A tyrosine on a beta strand, with an arginine and a glutamate close by, marks the site on our target, a carboxypeptidase regulatory-like domain-containing protein from Flavobacteriia bacterium 40-80. The binder is a 78-residue miniprotein with three helices. Every structure and outcome here is a computational prediction, not a laboratory measurement.

Target sequence: MKSSNKYILFVLVFVVAFFTGCKPKKDTVAKIYVYNNTNKVIPECRVVLWGKASPDGKGQENVVIYETAYTNSAGEAVFYFSELYQKGMAGVAILNIEAKKGNYNGSGIIKVEEEITNEATVYIAP

Starting binder: SMILKRIAKIAKRIAKNTDDPDTKLLAILDIINVKIQFRIQEVREKLKKGRTRKLKKKLEDLESISIKITKIQIEIFQ

This is the structural model for those sequences.
Amino acid sequence: MKSSNKYILFVLVFVVAFFTGCKPKKDTVAKIYVYNNTNKVIPECRVVLWGKASPDGKGQENVVIYETAYTNSAGEAVFYFSELYQKGMAGVAILNIEAKKGNYNGSGIIKVEEEITNEATVYIAP
Amino acid sequence: SMILKRIAKIAKRIAKNTDDPDTKLLAILDIINVKIQFRIQEVREKLKKGRTRKLKKKLEDLESISIKITKIQIEIFQ
């Protein structure tokens, strides 16, 4: 009997709604862990992610990315890049890491890929 | 925006408590840039509701100021 027509229509509507864009967008995130030269986590450390992006070769004036954050009590500096893709960042970026607290500093590199949490560690020393 | 508020809070504490001039200057510039980023967010929200030449020009000016602050911070680093 056709009493199941309501369920068939409901399933079809549900399937169409499911396909029309129910996928959640994942954030593009970078997490930088900062330690000192004795492997102690370092809170409130200033961390910069920056990268040169310009085929025109104009030095510092063509910096596309310069983002700053401070480490939390676990020594983590977290960067959210969802708005940065509005500025032309596409796919994969390789960024320099600079970390500074007082006279302690350190550097590194992070590869940032879209829609994942990217991680890197930096050690700081006098 | 909670991220921006946290950056400003830590930067204010560092700027008040540090004896190192470069660290103090970097923190002050972080505070200023956070204020600019809040203004950029506000202008972008208004642009979604209605584009005007004035709002577009204001966004461009704010973004230009943020770039100039970043250039100064890079020079302090180097």
């Amino acid at each position: 009997m056709k009493s199941s027509n309501k369920y068939i229509l409901f399933v079809l509507v549900f399937v169409v709604a499911f396909f029309t864009g129910c996928k959640p967008k994942k954030d593009t995130v970078a997490k930088i862990y900062v330690y000192n030269n004795t492997n102690k986590v370092i809170p409130e450390c200033r961390v910069v992610l920056w990268g040169k992006a310009s085929p025109d070769g104009k030095g510092q004036e063509n910096v596309v990315i310069y983002e700053t954050a401070y480490t939390n009590s676990a020594g983590e500096a977290v960067f959210y890049f969802s708005e940065l893709y509005q500025k032309g960042m596409a796919g994969v970026a390789i960024l320099n890491i600079e970390a500074k607290k007082g006279n302690y500093n350190g550097s590194g590199i992070i590869k940032v890929e879209e829609e994942i949490t990217n991680e890197a560690t930096v050690y700081i020393a006098p | 925006s909670m991220i921006l508020k946290r950056i400003a809070k830590i930067a204010k504490r560092i700027a008040k408590n540090t004896d190192d001039p470069d660290t103090k200057l970097l923190a002050i510039l972080d505070i200023i840039n956070v204020k600019i980023q809040f203004r950029i967010q506000e202008v972008r929200e208004k642009l979604k509701k209605g584009r005007t030449r004035k709002l577009k020009k204001k966004l461009e000016d704010l973004e230009s100021i943020s770039i100039k602050i970043t250039k100064i911070q890079i020079e302090i680093f180097q």

At the start, the binder's first helix lies along the target's Tyr70 and Glu44, the second faces its Arg46, and the third covers its Tyr66. Substitutions are always in the binder, and each design is built on, and compared with, the best design so far.

Leu26, on the second helix, rests against the target's Arg46 and Lys100, while Ala27 grazes its Tyr70. Are phenylalanine in place of Leu26 and glutamine in place of Ala27 a predicted upgrade or downgrade for binding?

Result: A large downgrade. The variant has no reliable modelled position on the target. Both side chains grow, so crowding is plausible, but either could be responsible.

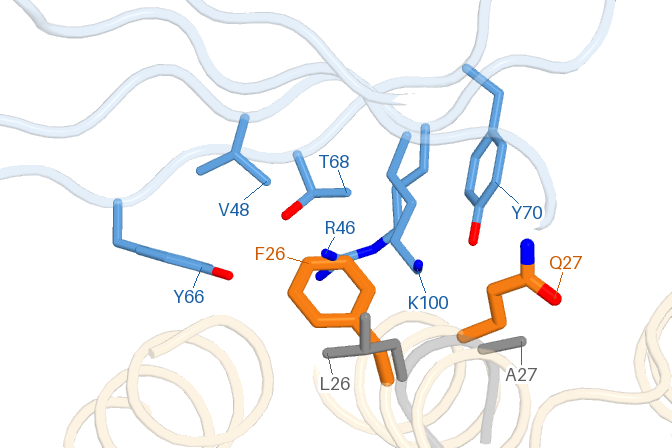
Phe26 and Gln27 overlaid on the earlier pose near the target's Arg46, Tyr70 and Lys100, with old side chains gray, new ones orange and target residues blue. The close-ups each come from a single predicted structure, whose polar contacts are dashed; the discussion ignores those that don't recur across predictions.

The binder's Thr70, on the third helix, leans on the target's Tyr66. Is isoleucine in place of Thr70 predicted to be affinity-enhancing, affinity-reducing or neutral?

Result: Affinity-reducing. The binding mode becomes uncertain. Isoleucine keeps threonine's branching but is larger and lacks the hydroxyl; the contacts don't reveal which matters.

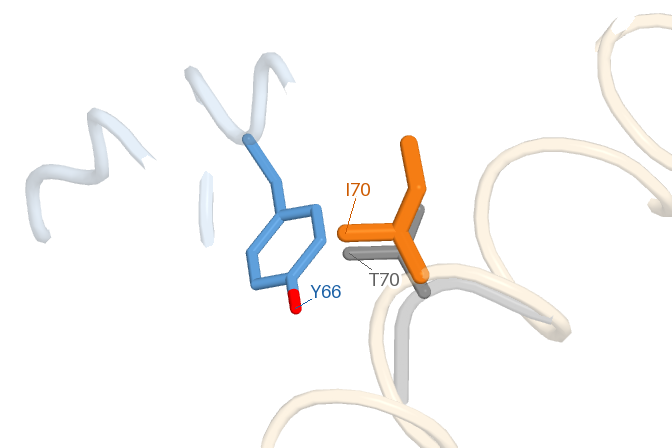
Ile70 overlaid on the earlier pose beside the target's Tyr66.

Would phenylalanine in place of Leu26 alone, beside the target's Arg46 and Lys100, be a predicted gain or loss for binding?

Result: A large loss. Again no convincing placement emerges, so this substitution does harm even without Gln27. A rigid ring may not fit where leucine meets those long side chains.

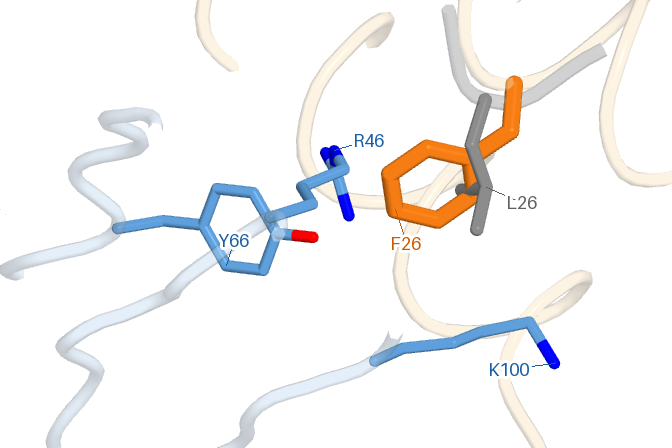
Phe26 overlaid on the earlier pose near the target's Arg46, Tyr66 and Lys100.

On the first helix, Ile7 touches the target's Ala69 and Tyr70, and Ile10 its Glu44 and Tyr70. Are asparagine in place of Ile7 and threonine in place of Ile10 a predicted upgrade or downgrade?

Result: A large upgrade, and the best design so far. Both keep their contacts, and Asn7 adds a hydrogen bond to the backbone of Tyr70. The binder's Asp30 now also lies against Tyr70 and hydrogen-bonds to the target's Thr68. Smaller, polar side chains may suit this partly polar surface, though the two share the credit.

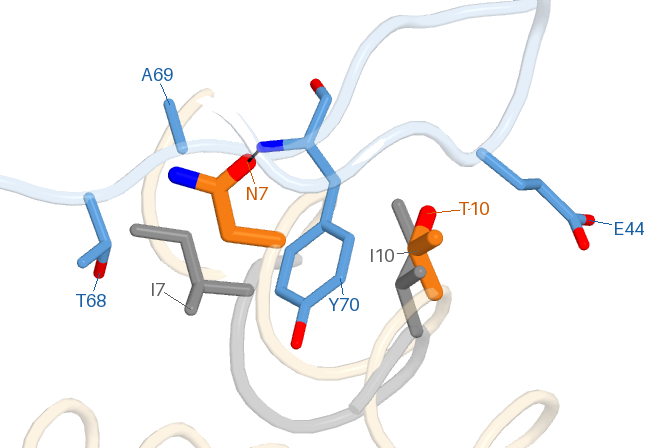
Asn7 and Thr10 with the target's Glu44, Ala69 and Tyr70.

Thr23, on the second helix, has no lasting contact with the target. How does serine in place of Thr23 classify for predicted affinity?

Result: Affinity-enhancing, so it is carried forward. Ser23 brushes the target's Lys100 and Gly102. The binder's nearby loop residue Asp20 gains a salt bridge to Lys100 and contact with Gly102, although Asp30 loses its bond to Thr68. Removing a methyl group perhaps lets the loop settle closer.

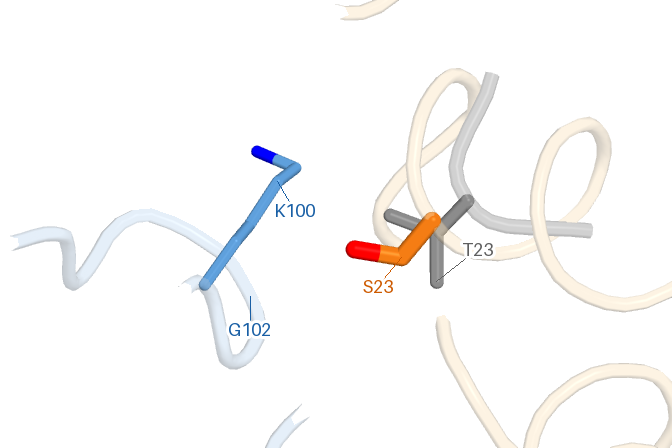
Ser23 near the target's Lys100 and Gly102.

On the first helix, Arg13 forms a salt bridge with the target's Glu44, and Ile14 touches both Glu44 and Tyr70. Would lysine in place of Arg13 and threonine in place of Ile14 be a predicted gain or loss?

Result: A loss. Lys13 preserves the salt bridge, but Thr14 only skims its partners, and the binder's Asp20 leaves Gly102. Thinner nonpolar cover over Tyr70 is a likely cause, though lysine may contribute.

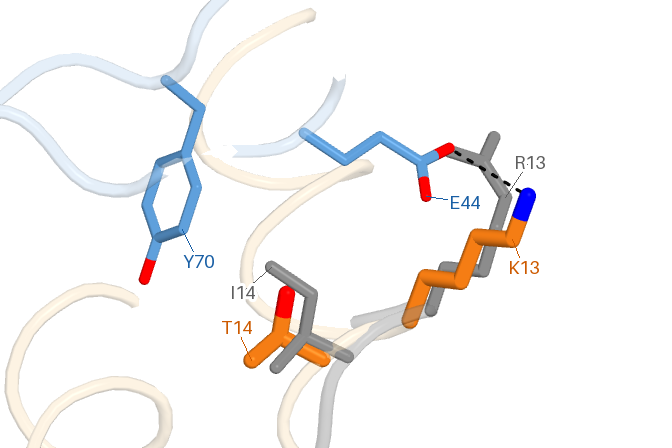
Lys13 and Thr14 facing the target's Glu44 and Tyr70.

Is glutamine in place of Leu26, the residue against the target's Arg46 and Lys100, a predicted upgrade or downgrade?

Result: A large downgrade. Gln26 still meets Arg46 but loses Lys100, and the binder's Phe77 parts from the target's Glu98. Arginine and lysine have greasy stems beneath their charged tips, which leucine probably matches better than an amide does.

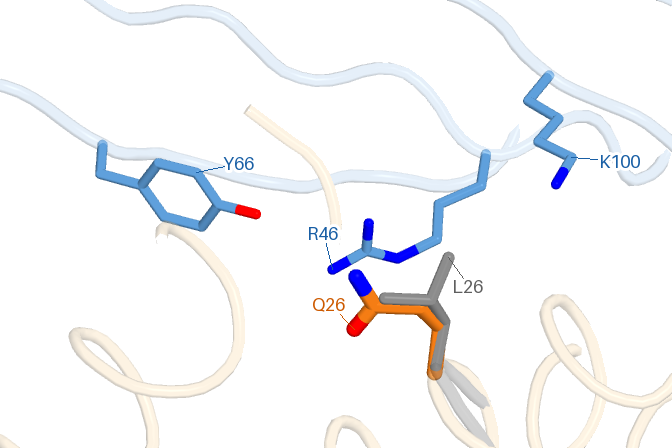
Gln26 with the target's Arg46, Tyr66 and Lys100.

Asn7 touches the target's Ala69 and hydrogen-bonds to its Tyr70 backbone, while Asp20 pairs with its Lys100 and touches Gly102. Do phenylalanine in place of Asn7 and histidine in place of Asp20 enhance or reduce predicted affinity?

Result: Neutral, and neither is kept. The hydrogen bond and salt bridge both disappear. Phe7 spreads across Thr68, Ala69 and Tyr70, and His20 stays against Gly102. Broader packing may offset the missing polar bonds.

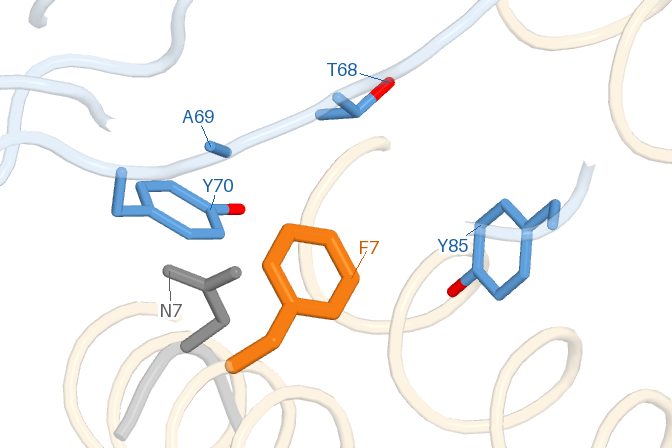
Phe7 beside the target's Thr68, Ala69 and Tyr70.

Would tryptophan in place of Leu26, again by the target's Arg46 and Lys100, be a predicted gain or loss?

Result: A large loss. No dependable bound arrangement is found. As with phenylalanine, the ring seems too bulky for a spot that accommodates leucine.

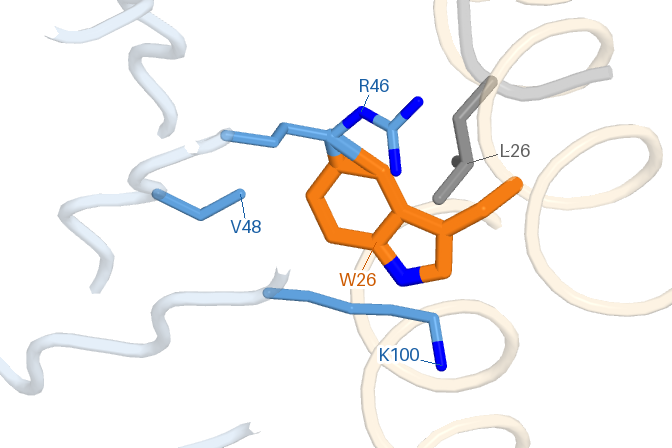
Trp26 near the target's Arg46, Val48 and Lys100.

Asp20 reaches from its loop to the target's Lys100 and Gly102. Is glutamate in place of Asp20 a predicted upgrade or downgrade?

Result: Neither; a sideways move, so aspartate stays. Glu20 keeps the salt bridge and the Gly102 contact. A loop facing a flexible lysine can presumably absorb an extra carbon.

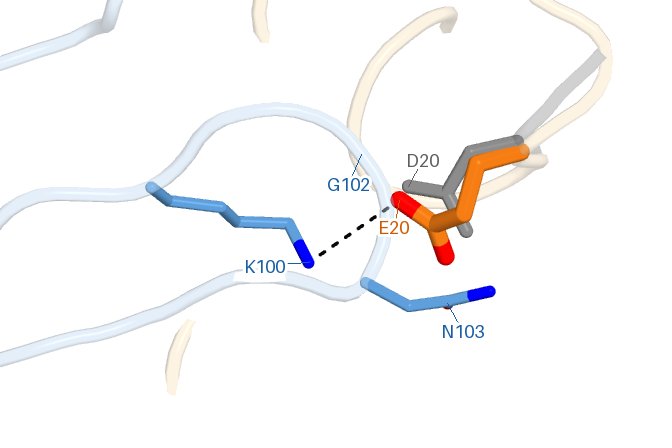
Glu20 with the target's Lys100, Gly102 and Asn103.

Ile14 lies against the target's Glu44 and Tyr70, while Gln73, on the third helix, grazes its Arg46 and Tyr66. How do leucine in place of Ile14 and methionine in place of Gln73 classify for predicted affinity?

Result: Strongly affinity-reducing. Met73 settles against Tyr66, but Leu14 retains only Tyr70, and the binder's Asp20 loses both Lys100 and Gly102. Either new shape could be nudging the binder out of its fit.

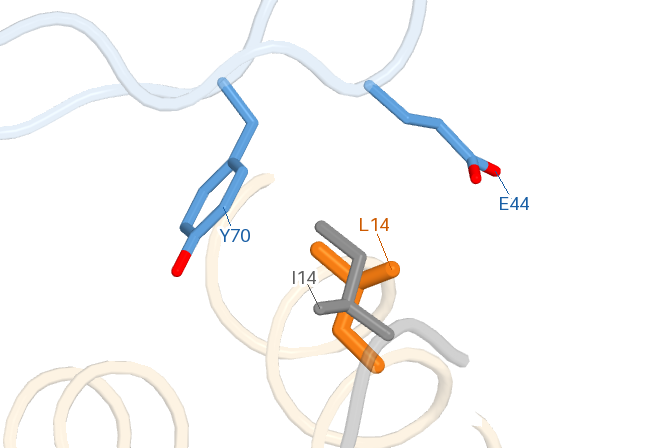
Leu14 beside the target's Glu44 and Tyr70.

The binder's Arg44, on the second helix, forms a salt bridge with the target's Glu83 but sits near its positive Lys87. Would histidine in place of Arg44, with leucine in place of the backbone-bonding Asn7, be a predicted gain or loss?

Result: Neither one, and the pair is dropped. Leu7 touches only the target's Tyr70, without a hydrogen bond, and His44 makes no persistent contact. Losing an attraction and a repulsion together may roughly cancel. Asparagine's bond again looks dispensable.

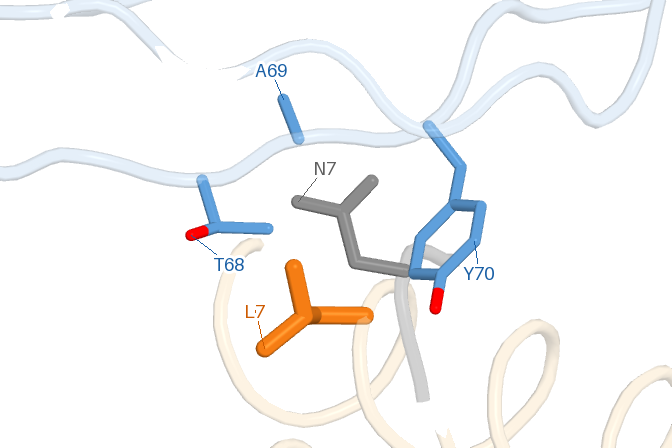
Leu7 near the target's Thr68, Ala69 and Tyr70.

Is glutamate in place of Leu26, next to the target's positively charged Arg46 and Lys100, a predicted upgrade or downgrade?

Result: A downgrade. Glu26 forms salt bridges with both, but the binder shifts. Its Gln73 gains a hydrogen bond to Arg46, and its Arg44 and Lys71 settle against the target's Glu83 and Tyr66, respectively. Meanwhile, the binder's Asp20 loses Lys100 and Gly102, and its Phe77 loses Glu98. Matching charges apparently cannot replace leucine's nonpolar fit.

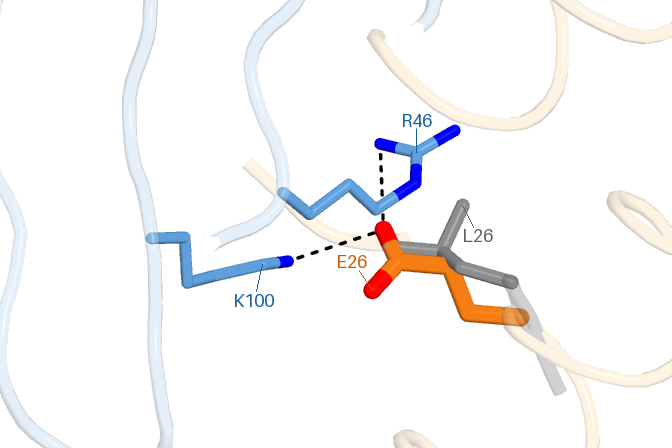
Glu26 with the target's Arg46 and Lys100.

Asn7 bonds to the backbone of the target's Tyr70, a residue that Ala27 only brushes. Do phenylalanine in place of Asn7 and lysine in place of Ala27 enhance or reduce predicted affinity?

Result: Strongly affinity-reducing. The complex cannot be modelled with confidence. Phe7 is tolerated alongside His20, so suspicion falls on Lys27, which is long, charged and probably short of room.

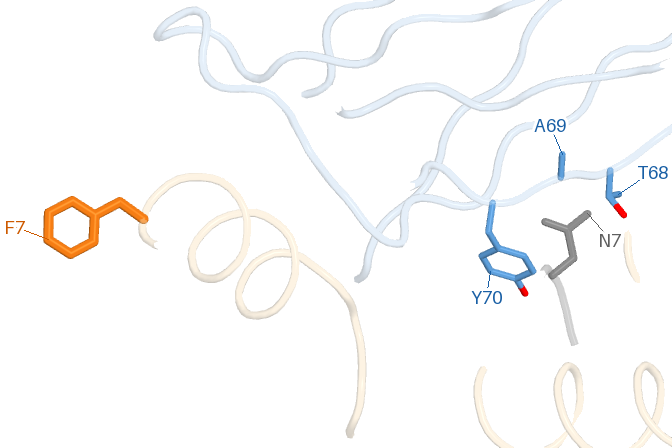
Phe7 overlaid on the earlier pose near the target's Thr68, Ala69 and Tyr70.

Ile14 contacts the target's Glu44 and Tyr70, whereas Val34, on the second helix, has no regular partner there. Would valine in place of Ile14 and phenylalanine in place of Val34 be a predicted gain or loss?

Result: A gain, giving a new best design so far. Val14 keeps both contacts, and Phe34 reaches the target's Thr68 and Tyr70. The binder's Ile3 picks up the target's Val78, while Asn7 packs less against Tyr70 and Asp20 leaves Gly102. The ring plausibly fills unused space, though valine may help too.

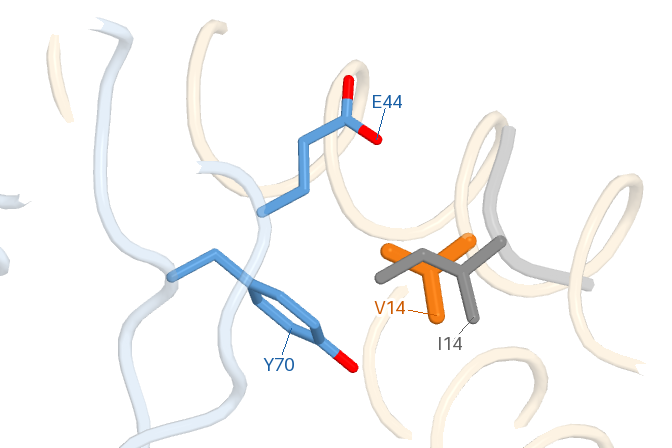
Val14 against the target's Glu44 and Tyr70.

On the second helix, Asp30 forms a salt bridge with the target's Arg46 and a hydrogen bond with its Tyr70, while Phe34 covers Thr68 and Tyr70. Are leucine in place of Asp30 and valine in place of Phe34 a predicted upgrade or downgrade?

Result: A large downgrade. The binder's placement becomes unreliable. Earlier designs dock with Val34, which points to Leu30, a side chain that can make neither of aspartate's polar bonds.

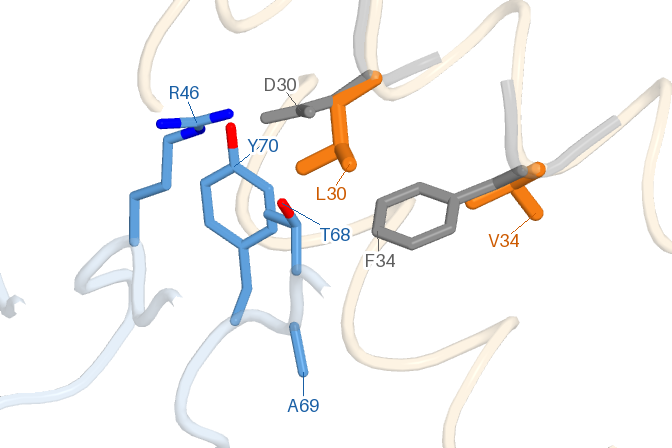
Leu30 and Val34 overlaid on the earlier pose near the target's Arg46, Thr68 and Tyr70.

Ile3, early in the first helix, touches the target's Val78 and Tyr80, and Asp30 links its Arg46 and Tyr70. How do glutamate in place of Ile3 and histidine in place of Asp30 classify for predicted affinity?

Result: Strongly affinity-reducing. Glu3 keeps its neighbours, while His30 touches Thr68 and Tyr70 but makes neither polar bond. The binder's Phe34 loses its contacts and Arg44 its salt bridge, although Phe77 gains the target's Val48 and a backbone hydrogen bond to Lys100. Losing aspartate is the likelier cause, but Glu3 is not cleared.

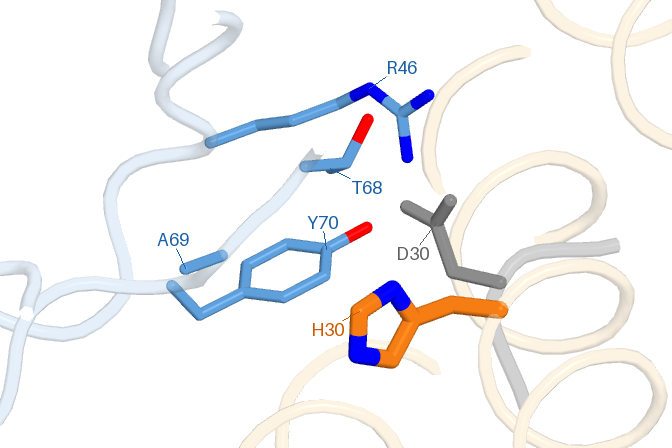
His30 with the target's Arg46, Thr68 and Tyr70.

Ile74, on the third helix, rests on the target's Tyr66. Would lysine in place of Ile74 be a predicted gain or loss?

Result: Neither one, so isoleucine remains. Lys74 still lies against Tyr66, though the binder's Ile3 slips from Val78. Lysine's carbon stem can probably stand in for isoleucine here.

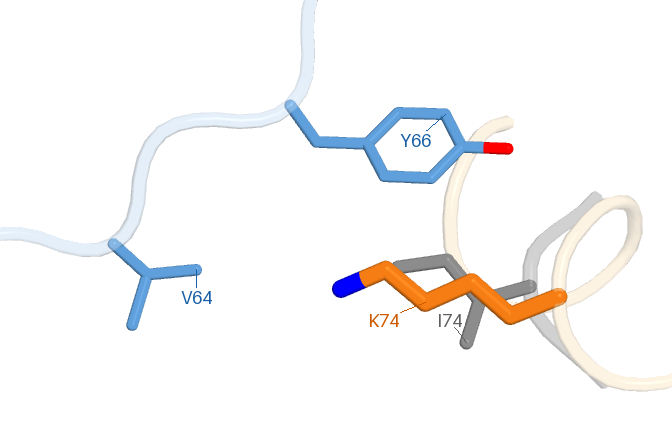
Lys74 near the target's Val64 and Tyr66.

Is tyrosine in place of Ile3, which meets the target's Val78 and Tyr80, a predicted upgrade or downgrade?

Result: Neither; a sideways move that is not kept. Tyr3 holds on to Tyr80 but not Val78, suggesting that this end of the interface is forgiving about shape.

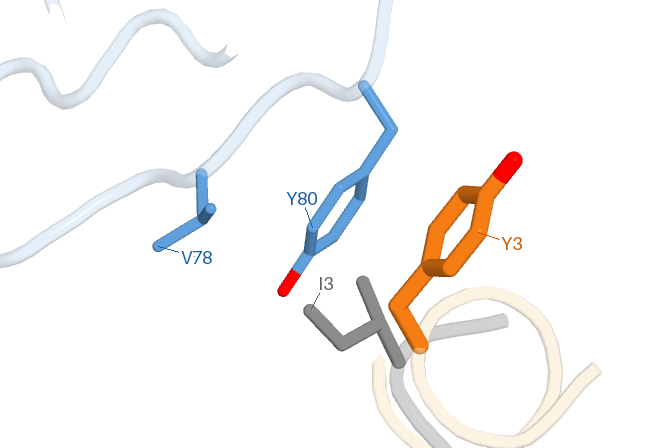
Tyr3 with the target's Val78 and Tyr80.

The best design overall carries Asn7, Thr10, Val14, Ser23 and Phe34. It is predicted to bind far better than the start, with a confidently modelled interface.

Final binder: SMILKRNAKTAKRVAKNTDDPDSKLLAILDIINFKIQFRIQEVREKLKKGRTRKLKKKLEDLESISIKITKIQIEIFQ

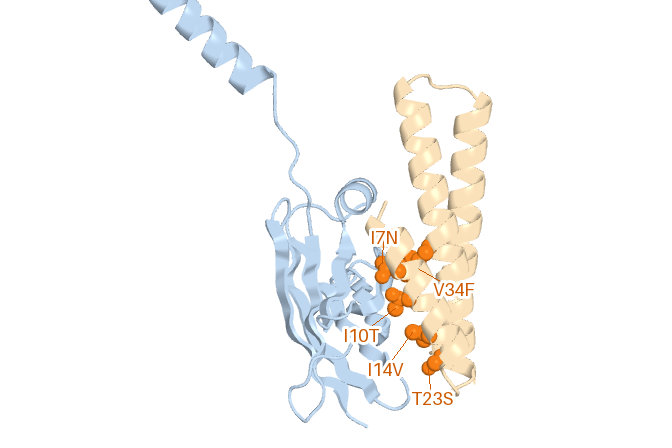
The final complex, with the target pale blue, the binder pale orange and side chains that differ from the start as orange spheres.

So what does this target want? The predictions favor surrounding its Tyr70 with a mixture of side chains: polar Asn7 and Thr10, compact Ala11 and Val14, and aromatic Phe34. They favor aspartate at binder position 30, linking Tyr70 to the target's Arg46, and leucine at 26 against that arginine, where aromatic, amide and acidic replacements all fare worse. A positive residue at 13 pairs with the target's Glu44. Serine is preferred to threonine at 23, and threonine to isoleucine at binder position 70, against the target's Tyr66.

Binder positions 3, 7, 20, 44 and 74 appear to allow more variety. The predictions discourage replacing Leu26 and, on the weaker evidence of paired substitutions, enlarging Ala27, removing Asp30's charge, or putting threonine or leucine at 14.